Mutating a nanobody against a PRC-barrel domain protein

The target is a PRC-barrel domain-containing protein from a Solirubrobacterales bacterium.

Target sequence: MAAARTTQRLYGATKPGVAEARSWIGSRVTDSFGSGLGRLEDVWVDAEKGEPSWLLLREGRFGNGRHRLAPFEGATAGGGQVWLPFERDKVRSSPEIGSNEILTQALGDRLRKHYGVS

Starting nanobody, numbered sequentially rather than by an antibody scheme: QVQLQESGGGLVQTGGSLRLSCKASGRTDNIYAFAWSRQAPGKQREFVASILWISGRTYYSGSVKGRFTVSRDNAKETVYLQMNDLKPEDSAVYYCAALVLEVTGGSPRLVLYWGRGTQVTVSS

Structure prediction before any mutation:
Amino acid sequence: MAAARTTQRLYGATKPGVAEARSWIGSRVTDSFGSGLGRLEDVWVDAEKGEPSWLLLREGRFGNGRHRLAPFEGATAGGGQVWLPFERDKVRSSPEIGSNEILTQALGDRLRKHYGVS
Amino acid sequence: QVQLQESGGGLVQTGGSLRLSCKASGRTDNIYAFAWSRQAPGKQREFVASILWISGRTYYSGSVKGRFTVSRDNAKETVYLQMNDLKPEDSAVYYCAALVLEVTGGSPRLVLYWGRGTQVTVSS
Repeated sequence: MAAARTTQRLYGATKPGVAEARSWIGSRVTDSFGSGLGRLEDVWVDAEKGEPSWLLLREGRFGNGRHRLAPFEGATAGGGQVWLPFERDKVRSSPEIGSNEILTQALGDRLRKHYGVS
Repeated sequence: QVQLQESGGGLVQTGGSLRLSCKASGRTDNIYAFAWSRQAPGKQREFVASILWISGRTYYSGSVKGRFTVSRDNAKETVYLQMNDLKPEDSAVYYCAALVLEVTGGSPRLVLYWGRGTQVTVSS
């Protein structure tokens, strides 16, 4: 594809919408050092604002595919990869996400406290 | 290619302050983020702070939050790490990194470039 046309890839200046964020599904996800965090499985959306809020990650191939949420804010995507501005251990110590779990206010509060975000 | 030059390291007493700088040069038009990391002897490299290039949004490790501030100078392609209330545990080589979208053979990739590092030593 015409990557030179990606001068609009000043992605940090423009917050991606839901459609763009969902186009990242399947990408490798890495921490701030490039260490693997797993694959992006889904994007959770803030129902009130209609904006992406959390990235649902499926950890490691050789594990049981544990799910974790990482904040959407600050994620950067390109070339089939998503980079997160957090250490891997921050993500690995977050609450595990069960099947069909929804973003309750309580879960959201725990996650925001865990990552130190608002 | 992006080249990163850190400066501002040195020796400081416990409780003191230092300001590190990281100047980016080369093909800087596709930088998405900068990050600071550090490595003390015998330890693994540790995330310190990051800043998104255009928006200026920042993130910090728990060990430095409230004491360190990362910022950028839009005109100089430079990021800073203001380090206050320094402790002996902050002694390390501090590295600047840039997250860059590169096109190689028509395929874009996110690549991390690293600087040479600058030594910070905090004495008791």

All structures and binding outcomes here are computed predictions, with no experiment behind them.

1. How does changing binder leucine 99 to threonine affect affinity? Predicted affinity falls sharply. Leu99, in CDR3, rests against target Thr76 and Trp83, whereas the threonine variant cannot be placed reliably on the target. A shorter, more polar side chain probably covers the tryptophan ring poorly. The starting sequence remains the working design.

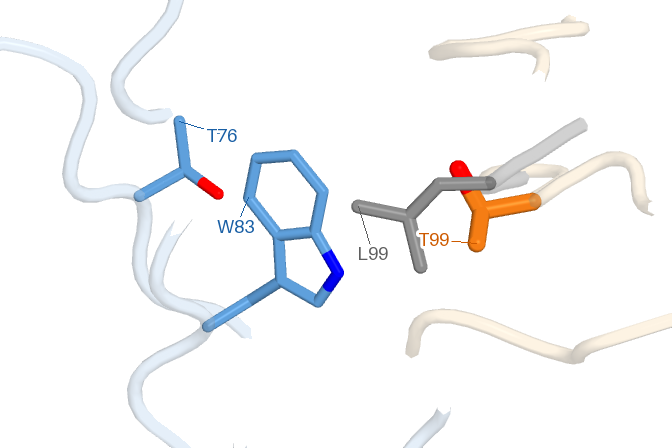
Leucine 99 to threonine, with the old side chain in gray, the new one in orange, and target Thr76 and Trp83 in blue. These views use one predicted model apiece and draw its polar contacts as dashes; the text counts only contacts that most of the models share.

2. Does changing binder leucine 110 to aspartate compromise binding? Yes, predicted binding is severely compromised. This CDR3 leucine lies across target Ala77, Gly78 and Gln81, and with aspartate no convincing complex forms. Those residues offer no positive charge to repay stripping water from a carboxylate, which may explain the loss. Leu110 stays.

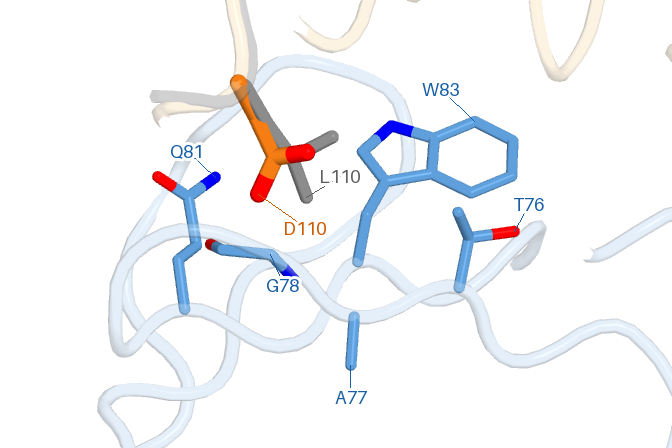
Leucine 110 to aspartate, overlaid on the earlier pose beside target Ala77, Gly78 and Gln81.

3. Does changing leucine 112 to methionine hurt the binder? No, it is predicted to help. Both side chains at this CDR3 position contact target Phe33, but flexible methionine may fit the ring better. The binder also shifts: its Ser50 gains a hydrogen bond to the backbone of target Pro85, while its Tyr59 stops packing against target Glu73 and Gly74. Met112 joins the working design.

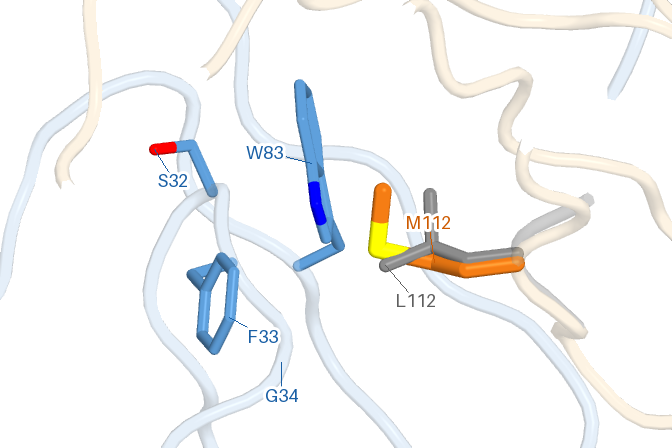
Leucine 112 to methionine, with target Ser32, Phe33 and Trp83.

4. Would changing binder tryptophan 53 to leucine improve, impair or maintain binding? It is expected to maintain it. Neither residue at this CDR2 position touches the target consistently. The pose adjusts, trading the Ser50 hydrogen bond for a backbone one between binder Phe47 and target Glu87, and binder Ile54 meets target Ala13. The mutation is set aside.

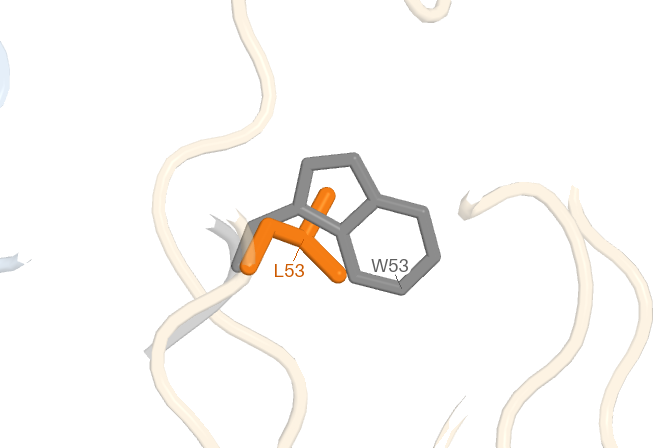
Tryptophan 53 to leucine, with the old binder overlaid on the new pose and no target residue near enough to draw.

5. What happens if we change binder arginine 57 to isoleucine and valine 111 to proline? Predicted binding gets much weaker, and no dependable pose emerges. Arg57, in CDR2, had formed a salt bridge with target Glu73, while Val111, in CDR3, had no lasting contact. Either the lost charge or a backbone constrained by proline could be responsible, and this step cannot separate them. Neither mutation is kept.

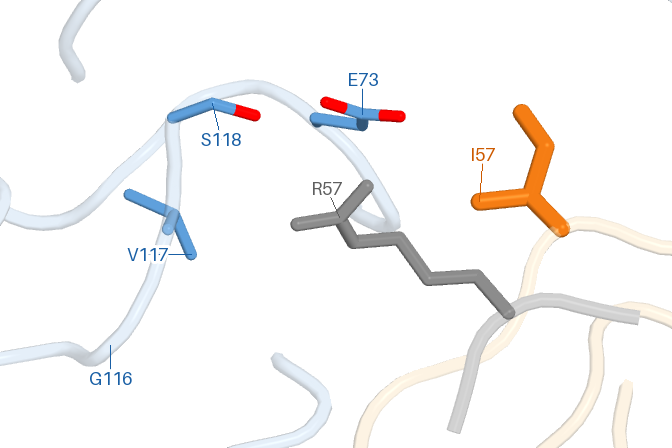
Arginine 57 to isoleucine in the double mutant, with target Glu73, Gly116 and Val117.

6. What is the effect on affinity of binder arginine 57 to isoleucine alone? The prediction shows no discernible effect. Ile57 only grazes target Glu73, so the salt bridge appears dispensable, perhaps because a shift brings binder Leu101 and Pro108 against target Gly78 and Gly79. This implicates Pro111, alone or in combination, in the previous loss. The working design is unchanged.

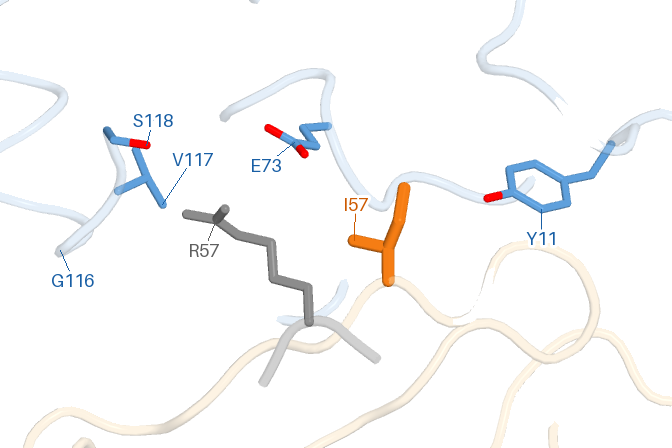
Arginine 57 to isoleucine alone, with target Tyr11, Glu73 and Gly116.

7. Is binding compromised by changing binder leucine 101 to tryptophan? Yes, the modelled loss is large. Leu101, in CDR3, just brushes target Gly78, yet the tryptophan variant finds no well-defined position on the target. A light contact need not mean spare room, and the bulky ring may crowd the target or its own loop. Leu101 stays.

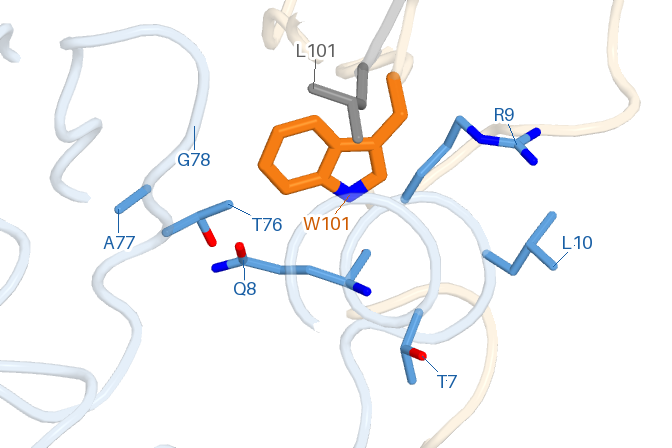
Leucine 101 to tryptophan, with target Gln8, Ala77 and Gly78.

8. Does changing binder arginine 57 to glutamate hurt binding? No, computed binding is essentially unchanged. The salt bridge to target Glu73 disappears, and in a shifted pose Glu57 leans on target Lys15. With both charges nearby, the target may accommodate either sign here. The mutation is not adopted.

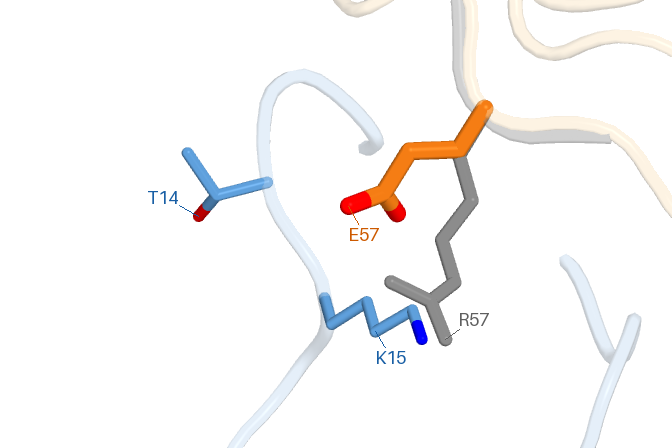
Arginine 57 to glutamate near target Thr14 and Lys15, with the old binder overlaid on the new pose.

9. Is changing binder arginine 57 to serine likely to improve, impair or maintain binding? Predicted binding is maintained. Ser57 gives up target Glu73 and scarcely reaches target Lys15. The binder resettles, with its Phe47 engaging target Pro85 and Glu87, which may offset the loss. The working design again stays as it is.

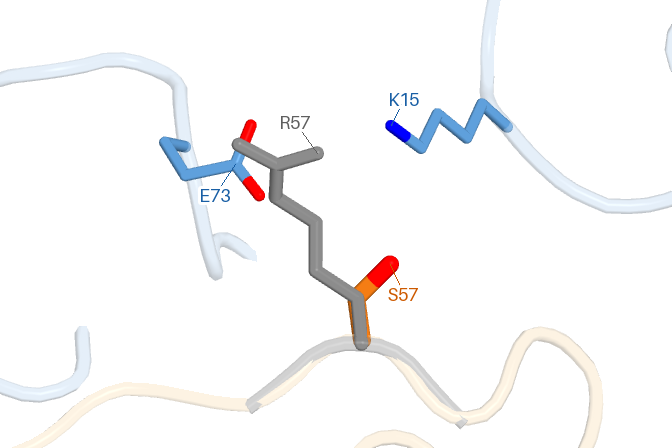
Arginine 57 to serine near target Lys15 and Glu73, with the old binder overlaid on the new pose.

10. What happens if we change binder tryptophan 53 to leucine and tyrosine 59 to arginine? Predicted binding improves. Position 53 still makes no steady contact. Arg59, also in CDR2, keeps tyrosine's packing against target Pro85 and Phe86 and adds a hydrogen bond to the Pro85 backbone, as binder Ser50 loses its own. The pose shifts, bringing binder Leu52 onto target Thr76. Since Leu53 alone was neutral, Arg59 is the likelier cause. Both mutations are carried forward.

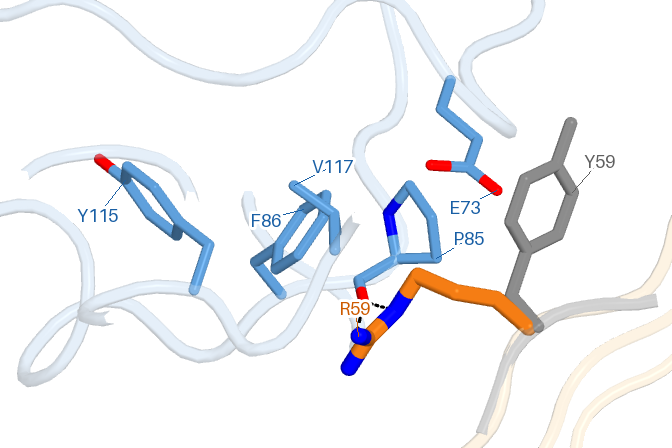
Tyrosine 59 to arginine near target Glu73, Pro85 and Phe86, with the old binder overlaid on the new pose.

11. How does affinity respond to changing binder arginine 57 to threonine? Computed affinity increases. In the current pose Arg57 sits near target Lys15, another positive charge, whereas Thr57 nestles against target Glu73. Relief of repulsion is a plausible reason. The earlier, neutral replacements were made when Arg57 still had a salt bridge to lose, so threonine need not be special. Thr57 is kept.

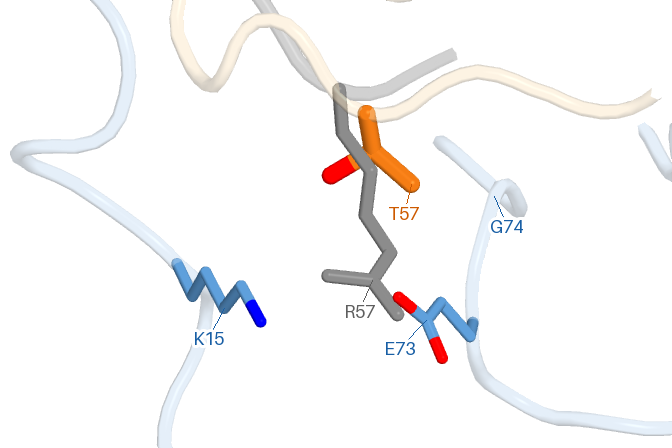
Arginine 57 to threonine, with target Lys15, Glu73 and Gly74.

12. Does changing binder serine 55 to aspartate compromise binding? No, it strengthens predicted binding. Ser55, in CDR2, skims target Gly12, Thr14 and Lys15, and aspartate adds only a faint touch on target Ala13. These contacts do not explain the gain, although longer-range attraction to Lys15 could contribute. Asp55 enters the working design.

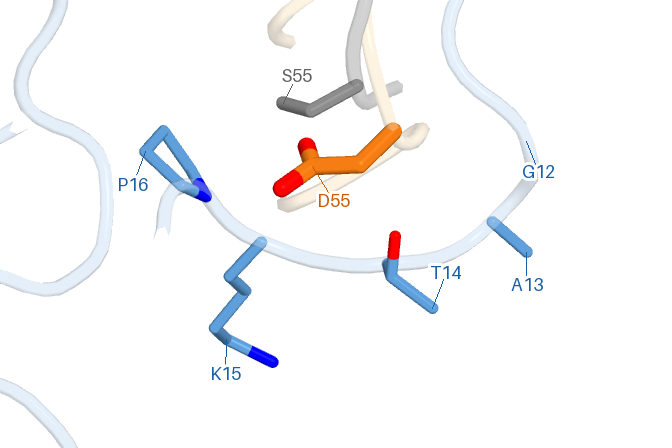
Serine 55 to aspartate, with the target stretch from Gly12 to Pro16.

13. Does it hurt to change binder leucine 52 to isoleucine and isoleucine 54 to asparagine? Yes, modelled binding suffers. Within CDR2, position 52 still meets target Gly74 and Thr76, and position 54 stays in glancing contact with target Tyr11 and Gly12, now also Ala13. Such similar contacts leave the loss unexplained, and neither mutation can be singled out. Both are dropped.

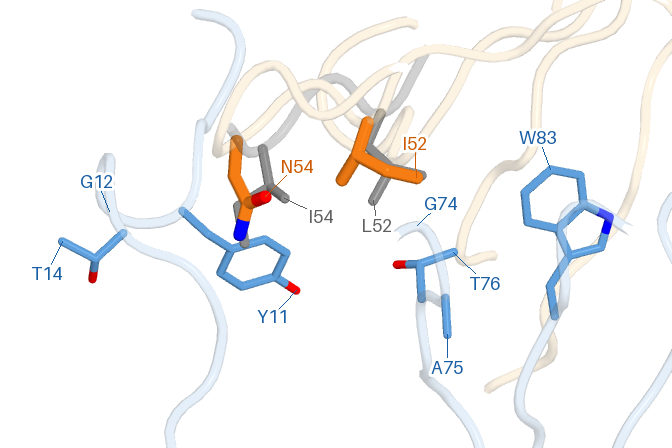
Leucine 52 to isoleucine and isoleucine 54 to asparagine, with target Tyr11, Gly12, Gly74 and Thr76.

14. Would changing binder leucine 110 to lysine improve, impair or maintain binding? It is expected to impair it greatly. Leucine's fit against target Ala77, Gly78 and Gln81 gives way to an uncertain pose. Aspartate fared similarly, which suggests that this patch prefers a nonpolar partner to either charge. Leu110 is retained.

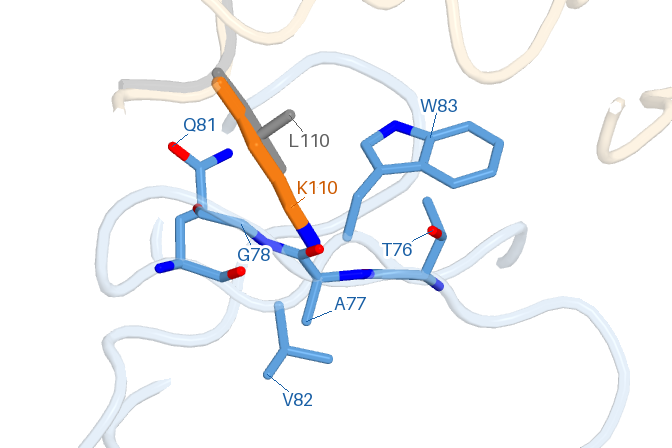
Leucine 110 to lysine, overlaid on the earlier pose beside target Ala77, Gly78 and Gln81.

15. What happens if we change binder arginine 59 back to tyrosine? Predicted binding gets much weaker. Tyrosine lies against target Glu73, Gly74 and Pro85 but lacks arginine's hydrogen bond to the Pro85 backbone and its contact with Phe86. Binder Ser50 also leaves target Trp83. The reversal supports Arg59 as an anchor in this design, and it stays.

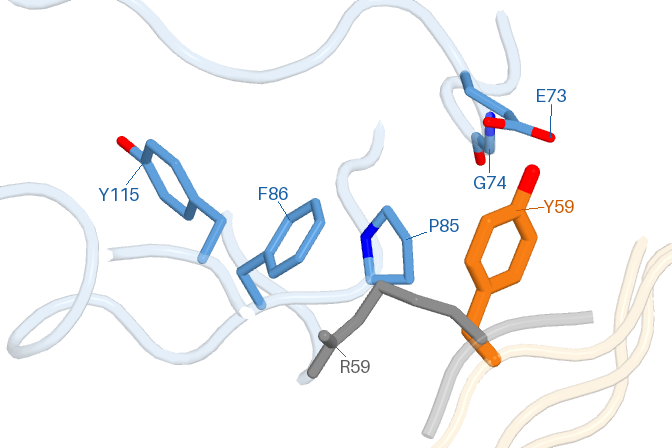
Arginine 59 to tyrosine, with target Glu73, Gly74, Pro85 and Phe86.

The best design is the one from step 12, predicted to bind far better than the start and modelled with a confident interface. It carries tryptophan 53 to leucine, serine 55 to aspartate, arginine 57 to threonine, tyrosine 59 to arginine and leucine 112 to methionine.

Final sequence: QVQLQESGGGLVQTGGSLRLSCKASGRTDNIYAFAWSRQAPGKQREFVASILLIDGTTRYSGSVKGRFTVSRDNAKETVYLQMNDLKPEDSAVYYCAALVLEVTGGSPRLVMYWGRGTQVTVSS

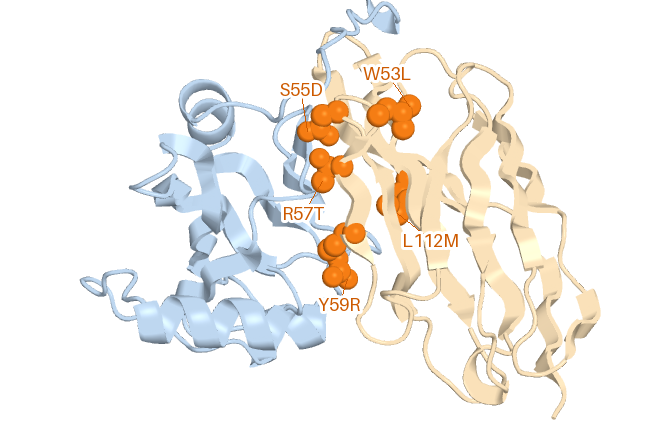
The final complex, with the target in pale blue, the binder in pale orange and the mutated side chains as orange spheres.

Against this target, the predictions favor a binder with medium-sized nonpolar side chains in CDR3: Leu99 on target Trp83, Leu101 on target Gly78, Leu110 across target Ala77, Gly78 and Gln81, and Met112 against target Ser32, Phe33 and Trp83. The binder's framework also takes part, although it was never varied, with Ser37, Arg45 and Trp114 around target Phe33 and Phe47 hydrogen bonded through backbone to target Glu87.

In the binder's CDR2, the predictions favor arginine at 59 to reach the target's Pro85 backbone. With that in place, they prefer threonine to arginine at 57 and aspartate to serine at 55, both near target Lys15. They disfavor a binder with threonine at 99, tryptophan at 101 or either charge at 110, as well as Ile52 paired with Asn54 and, probably, proline at 111.